Refining a nanobody against holo-ACP synthase

The target is holo-ACP synthase from Micrococcales, an enzyme that attaches the phosphopantetheine arm to acyl carrier protein.

Target sequence: MILRNGVDIVDLTDLQRRMDRSQNDLLAAFLTKAEQDYVNGRVDRAGTRWAAKEATMKSLGLGLDVIGPHDVEVVDNGGAPGLILHGGAIRRARELNLTIWTLSLSHTPQFAIASVVAFGESHA

The site has a helical part, including L26, A29, F30, W50, E54 and K58, and a loop running from G61 to G68. The binder is a 113-residue nanobody, numbered sequentially rather than by an antibody scheme.

Starting nanobody: QVQLQESGGGLVQPGGSLRLSCAASGTDFMFRAMGWYRQAPGKERELVASISSSGSTNYAESVEGRFTISRDNVKNTLYLQMNSLKPEDTAMYYCRDSNSGSWGQGTQVTVSS

In silico complex, binder last:
Amino acid sequence: MILRNGVDIVDLTDLQRRMDRSQNDLLAAFLTKAEQDYVNGRVDRAGTRWAAKEATMKSLGLGLDVIGPHDVEVVDNGGAPGLILHGGAIRRARELNLTIWTLSLSHTPQFAIASVVAFGESHA
Amino acid sequence: QVQLQESGGGLVQPGGSLRLSCAASGTDFMFRAMGWYRQAPGKERELVASISSSGSTNYAESVEGRFTISRDNVKNTLYLQMNSLKPEDTAMYYCRDSNSGSWGQGTQVTVSS
């Protein structure tokens, strides 16, 4: 069995300042269109998405391709966050035989955090 | 949209050091995950180091402990510090982000006495 995890924390005060200067370009740089719609300019939502992407990339480590923030998409399943992997991220997850993903998000006014655990059966 | 230009390669003796640079243009560099690839003659390109937007690094086993990837988000520059170079490190080195389209020219590293 394979078990991987990742955690990341984001400074929301810093992220808010950056968003105040160039929000549209900033958010498009790391969020998918669906994520941008969900975030709707809220720094707490942007921060938890950034943390989730970083935590997921940490859990995957080095593969054949650079894994970027658009390769990891956070979805809202009626209040329970989930992940959709694309591009280099899904290819790396397949290399590691990771099939089950769980994500938890939290924030204060100052910080957002994401915790990712991924699990898979041993490969034949 | 992001344009990447590699530099810093050269000829070096075994055990030597080189520092590669990758100059990037564009305002979103700080949010991109970046990596260094290399391609030796007759081999496929391989990713040898990556760095996330937050500064988290990963390395191929063959270079871990010898190579250090870093980024300067003020200068929009990615670096690869290569120490304790070996003949098997001889390759063309390329930088890329996760969304790069075509490959640039790269920078040649040759480790030979």
């Amino acid at each position: 069995m394979i078990l991987r995890n990742g955690v990341d924390i984001v400074d929301l005060t810093d992220l808010q300042r950056r968003m105040d200067r160039s929000q549209n370009d900033l958010l498009a740089a790391f969020l998918t269109k669906a994520e941008q719609d969900y975030v709707n300019g809220r720094v707490d939502r942007a921060g938890t998405r950034w943390a989730a992407k970083e935590a997921t990339m940490k859990s995957l480590g080095l593969g054949l391709d650079v894994i970027g923030p658009h390769d990891v998409e956070v979805v809202d399943n009626g209040g329970a966050p989930g992940l959709i992997l694309h591009g280099g991220a899904i290819r790396r997850a397949r290399e590691l035989n990771l099939t089950i993903w769980t994500l938890s998000l939290s924030h204060t006014p100052q910080f957002a955090i994401a915790s990712v655990v991924a699990f898979g059966e041993s490969h034949a | 949209q992001v344009q990447l230009q590699e530099s810093g390669g050269g000829l070096v003796q075994p055990g030597g050091s080189l520092r590669l640079s990758c100059a990037a243009s564009g305002t979103d560099f700080m949010f991109r995950a970046m990596g260094w690839y290399r391609q030796a003659p007759g081999k496929e390109r391989e990713l040898v180091a990556s760095i996330s937007s937050s500064g988290s690094t990963n390395y191929a086993e063959s270079v871990e402990g010898r190579f250090t990837i870093s980024r300067d988000n003020v200068k929009n520059t990615l670096y690869l510090q290569m120490n304790s170079l070996k003949p098997e490190d001889t390759a063309m080195y390329y930088c890329r982000d996760s969304n790069s389209g075509s490959w640039g020219q790269g920078t040649q590293v040759t480790v030979s006495s």

Initially, the binder's F31 in CDR1 lies against target L26, A29, F30 and W50, while its CDR2 serines S52, S53 and S54 hydrogen-bond to target E54. Its framework residues Y37 and L47, along with S98 in CDR3, meet the target loop around V66.

All structures here are modeled, and every binding effect is a prediction, not a measurement. Each round changes binder residues in the working design, the best one so far, and is compared with it.

What does N58K do to the binder's affinity for the target? It sharply lowers predicted affinity. Binder N58 rests against target G61 and L62, but the lysine variant cannot be placed reliably, so no new contacts explain the loss. Its length or positive charge may suit this spot poorly. Asparagine stays.

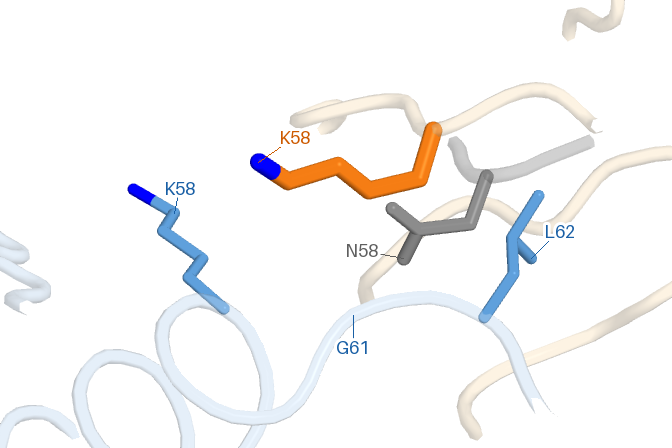
N58K beside target K58, G61 and L62, with the old side chain gray, the new one orange and target residues blue. These views use one predicted model apiece and draw its polar contacts as dashes; the text follows the consensus of the predictions, so the two can differ.

Does the S56Y variant outperform the working design? Yes, it is predicted to bind better. Both serine and tyrosine touch target K58, but an aromatic ring plausibly covers more of the lysine's hydrocarbon stem. The gain comes despite the loss of a hydrogen bond from the binder's S54 backbone to target E54. S56Y is carried forward.

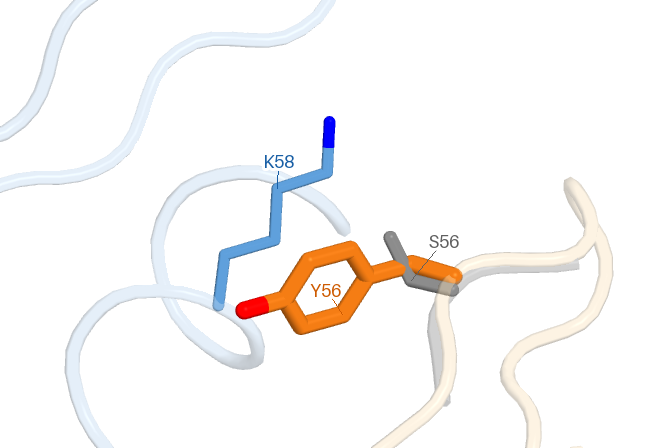
S56Y beside target K58.

What would you predict Y56S/S98D does to target engagement? Engagement is expected to be much weaker. Binder Y56 and S98 normally meet target K58 and V66, respectively, and the variant has no dependable modeled position. Giving up the tyrosine probably costs something, and a charge beside nonpolar V66 may add to it. Neither change is kept.

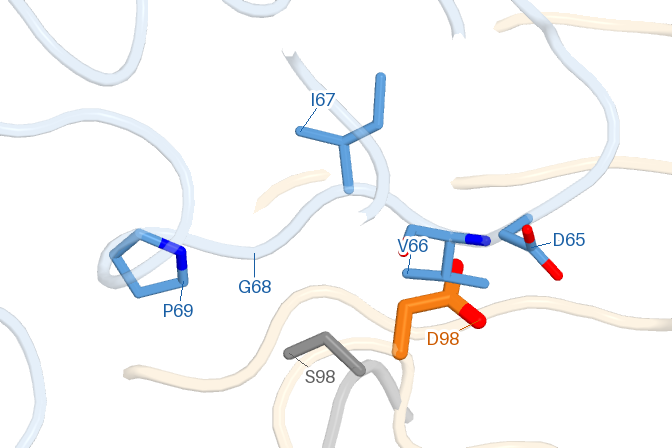
S98D laid onto the earlier design's pose, with target D65 through P69.

How does Y56D stack up against the working design? It falls behind in predicted binding. The aspartate still touches target K58 and even forms a salt bridge with it, but also sits near the negative charge of target D8. Repulsion and the missing ring may outweigh the new pairing. Y56 remains.

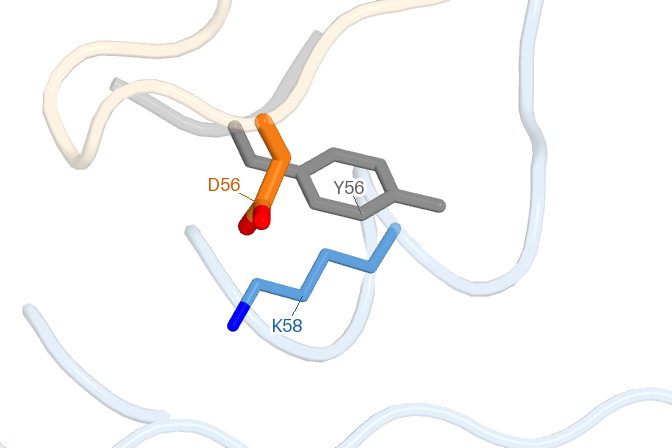
Y56D beside target K58.

What does M34V/S53R do to affinity? Computed affinity drops steeply. Binder position 34 only grazes target V66 with either residue. At 53, arginine trades serine's hydrogen bonds to target W50 and E54 for packing and a salt bridge with E54. Meanwhile, binder L47 loses target L64, D65 and V66, although Y37 picks up D65. That loosened hold on the loop may explain the drop, but neither change is isolated. Both are discarded.

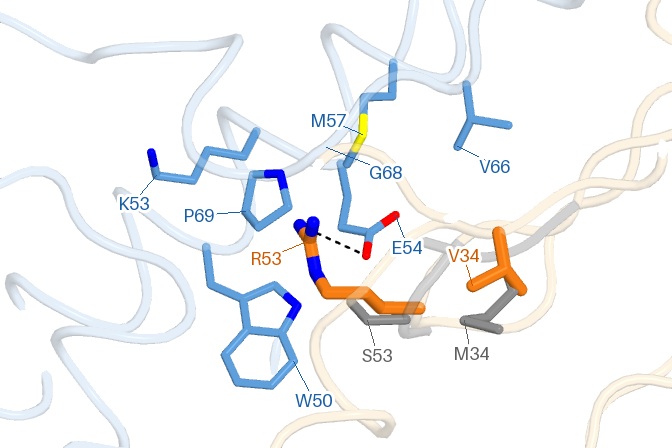
M34V/S53R with target residues including W50, E54 and V66.

Does F31A/N58D outperform the working design? Yes, predicted binding improves. Shrinking binder F31 to alanine gives up target L26, F30 and W50, leaving only A29, while binder S53 now packs against W50. Binder D58 keeps the contacts with target G61 and L62 and adds a hydrogen bond to the L62 backbone. A carboxylate is a good acceptor for a loop's exposed amide groups, which may help, though the credit belongs to the pair. Both changes join the working design.

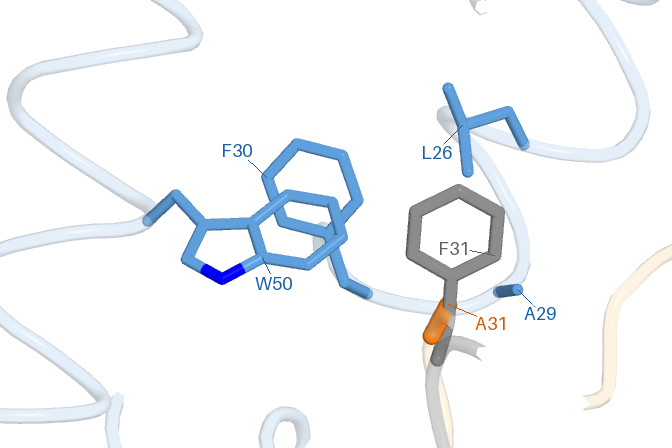
F31A with target L26, A29, F30 and W50.

What consequence would you expect from S53G/S98Y? The prediction is far weaker engagement. Binder S53 normally touches target W50 and bonds to E54, while binder S98 sits against target V66. Glycine removes one side chain and tyrosine may crowd the loop, but the variant's placement is too uncertain to show the cause. Both serines stay.

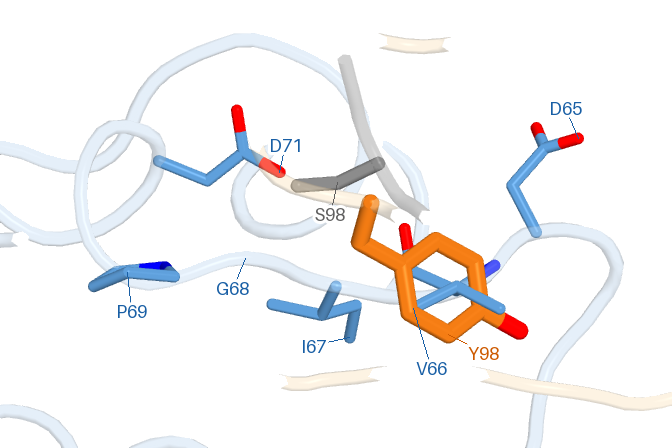
S98Y laid onto the earlier design's pose, with target D65 through P69 and D71.

How does S53Y/R96Y compare with the working design? It is roughly level in predicted binding. Binder Y53 spreads across target F30, W50, K53, E54, M57 and P69 and hydrogen-bonds to the backbones of W50 and E54. In CDR3, Y96 settles against target V66, which arginine hardly reaches. Elsewhere, contacts come and go: binder N99 gains a bond to the target A29 backbone, for example, while binder D28 loses A29. The added contacts bring no clear advantage, and the pair is not kept.

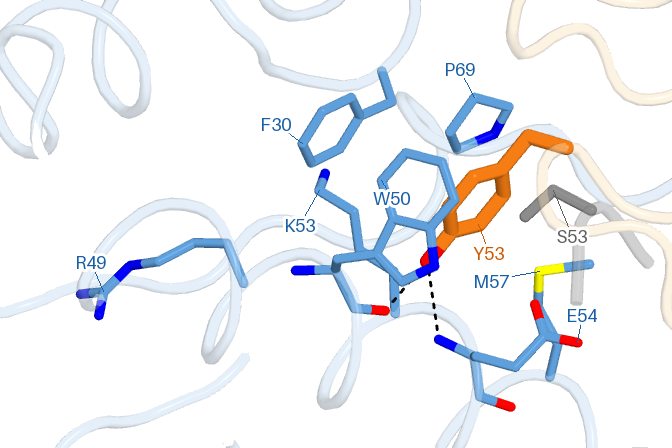
S53Y among target residues including F30, W50, E54, M57 and P69.

What does D28E do to affinity? Nothing meaningful; predicted affinity holds steady. In CDR1, D28 touches target A29, and the longer glutamate also reaches D25 and L26. This brings it near the like charge of D25, and binder D58 loses target G61, so gains and costs may cancel. D28 stays.

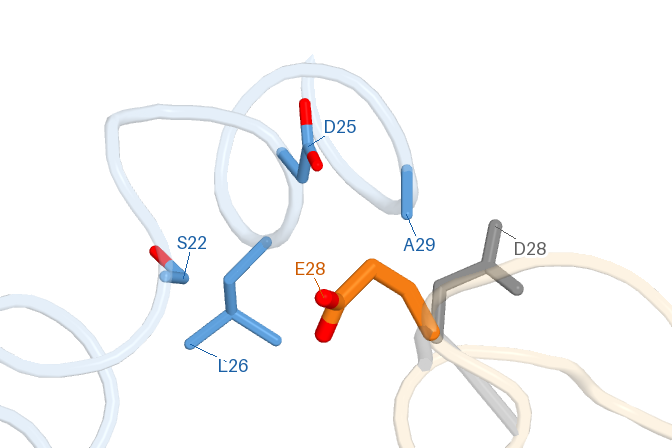
D28E with target S22, D25, L26 and A29.

Does D28V outperform the working design? No, the two are predicted to bind alike. Valine keeps the contact with target A29 and adds D25 without bringing a charge. Since aspartate, glutamate and valine fare similarly, binder position 28 appears tolerant. The working design is unchanged.

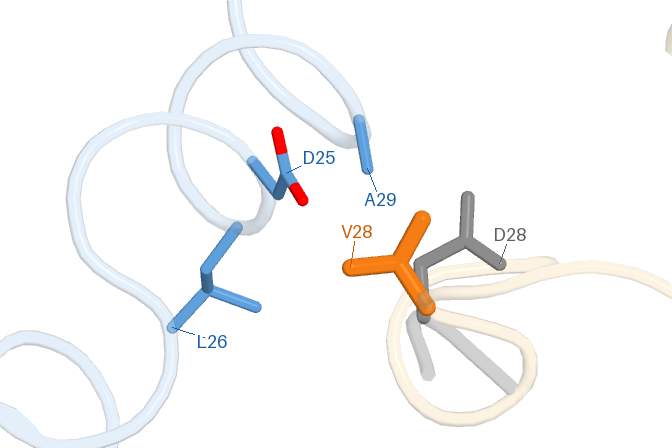
D28V with target D25, L26 and A29.

What would you predict for engagement after Y56S/S98G? It is computed to be much weaker. Binder position 56 now scarcely reaches target K58, and position 98 goes from resting on target V66 to merely brushing V66 and G68. Trimming both side chains seems to remove support from the helix and the loop at once. Neither change is retained.

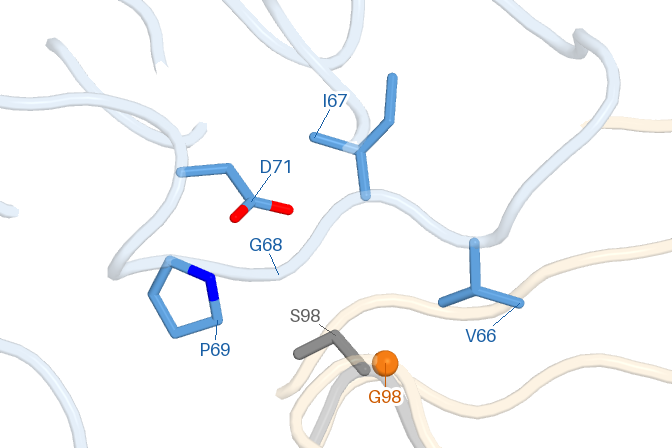
S98G with target V66 through P69 and D71.

How does Y56L/R96K stack up? It lands far behind in predicted binding. Leucine, like tyrosine, touches target K58, and binder position 96 stays at the fringe of target V66. Elsewhere, binder D28 loses target A29 and binder S53 loses its packing against target W50. Leucine may be a poor substitute for a flat ring, but R96K could also contribute. Y56 and R96 remain.

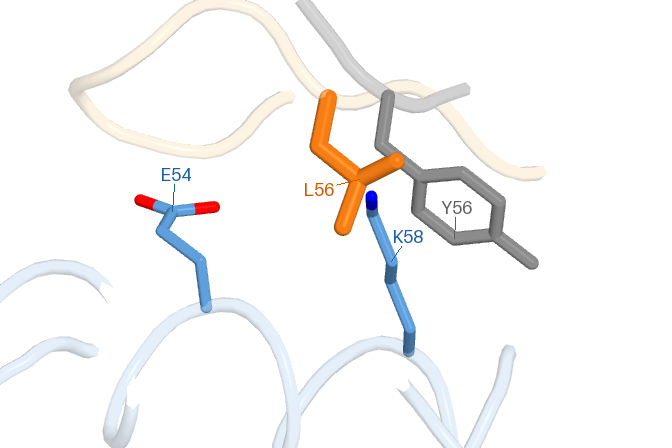
Y56L with target E54 and K58.

What does S53Q/S54G do to affinity? It raises predicted affinity. Binder Q53 preserves the contact with target W50 and the hydrogen bond to E54, and now also packs against E54, M57 and P69. Binder G54 gives up serine's packing and side-chain bond with target E54 but retains the backbone bond. Glutamine offers reach with a neutral polar tip, and a neighboring glycine may give it room. The changes are carried forward together, their separate contributions unknown.

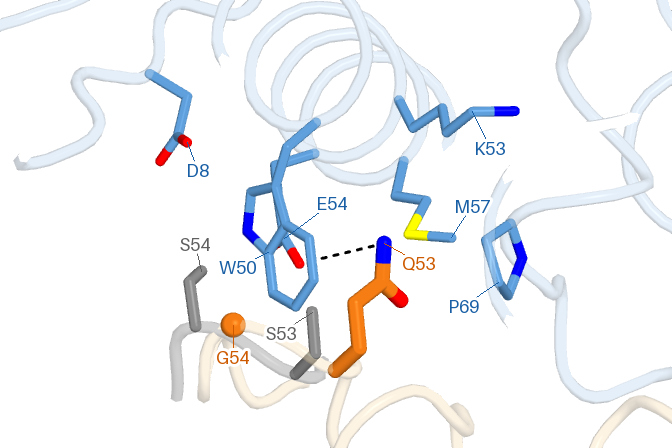
S53Q/S54G with target residues including W50, E54, M57 and P69.

Does A31G/G35I outperform the working design? No, it is predicted to bind less well. Binder position 31 loses its firm contact with target A29. Isoleucine at CDR1 position 35 presses against target V66, which glycine only skims, but binder Y37 and L47 both lose V66, including Y37's hydrogen bond to its backbone. The isoleucine may displace better partners, and new contacts from binder T27 and D28 to target D25 apparently do not compensate. The pair is dropped.

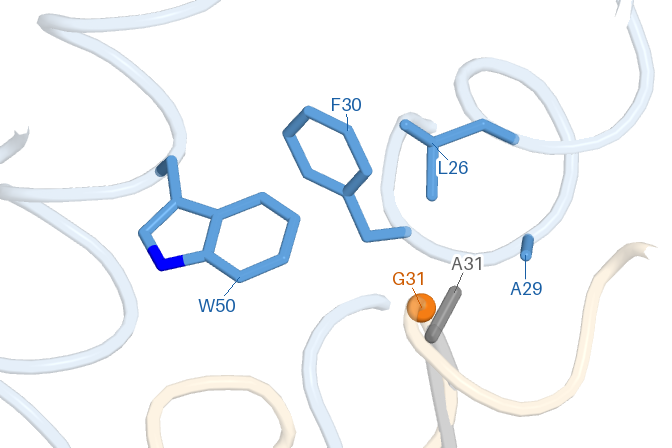
A31G with target L26, A29, F30 and W50.

What consequence would you expect from G35K? Modeled engagement is far weaker. Unlike glycine, lysine packs against target V66 and hydrogen-bonds to the backbones of G63 and D65. However, binder Y37 moves its hydrogen bond from the target V66 backbone to that of L64, and binder L47 exchanges target D65 and V66 for G63. As with isoleucine, a large side chain here seems to disturb how the framework holds the loop. G35 stays.

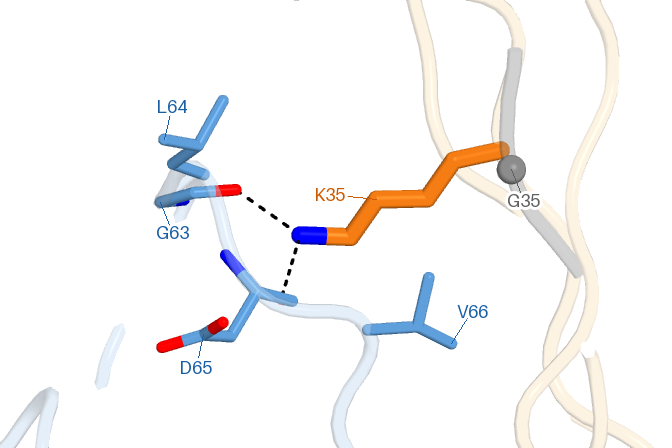
G35K with target G63, L64, D65 and V66.

How does S50Y/G54L compare with the working design? It trails far behind in predicted binding. Binder S50 hardly meets target L62, whereas Y50 touches V66 and bonds to the I67 backbone. Binder L54 keeps the backbone bond to target E54 and adds packing against W50 and E54. Yet binder Q53 loses its bond to target E54 and its contact with M57, and binder D58 loses target G61. The added bulk may push CDR2 out of register. Neither change is adopted.

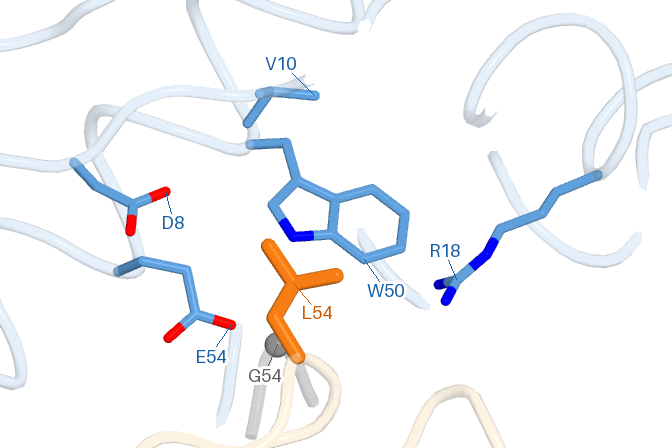
G54L with target D8, V10, R18, W50 and E54.

The best design overall carries F31A/S53Q/S54G/S56Y/N58D. It is predicted to bind far better than the starting nanobody, and its interface is modeled with confidence.

Final nanobody: QVQLQESGGGLVQPGGSLRLSCAASGTDFMARAMGWYRQAPGKERELVASISQGGYTDYAESVEGRFTISRDNVKNTLYLQMNSLKPEDTAMYYCRDSNSGSWGQGTQVTVSS

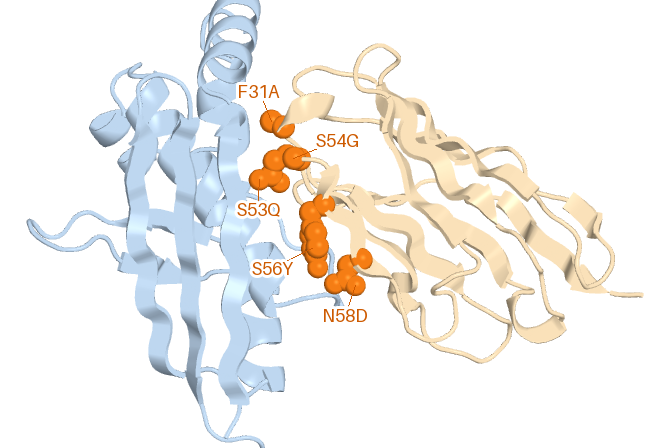
The whole final complex, with the target pale blue, the binder pale orange and side chains that differ from the start as orange spheres.

On the target's helices, the predictions favor neutral hydrogen-bonding partners for E54, supplied by binder S52, Q53 and the backbone of G54, with glutamine also reaching target W50, M57 and P69. Against target K58, they favor an aromatic tyrosine at binder position 56. Near target A29, binder position 28 is tolerant, and a small alanine suffices at 31, at least alongside N58D.

At the target loop, the predictions favor binder Y37 and nonpolar L47 holding V66, with glycine at 35 leaving room and a small serine at 98. Binder D58 supplies a short acceptor for the target L62 backbone. They disfavor lysine at binder position 58, bulk at 35, and the paired bulky changes at 50 and 54. Above all, they argue against gaining a salt bridge or extra packing at the expense of the existing hold on target E54 and V66.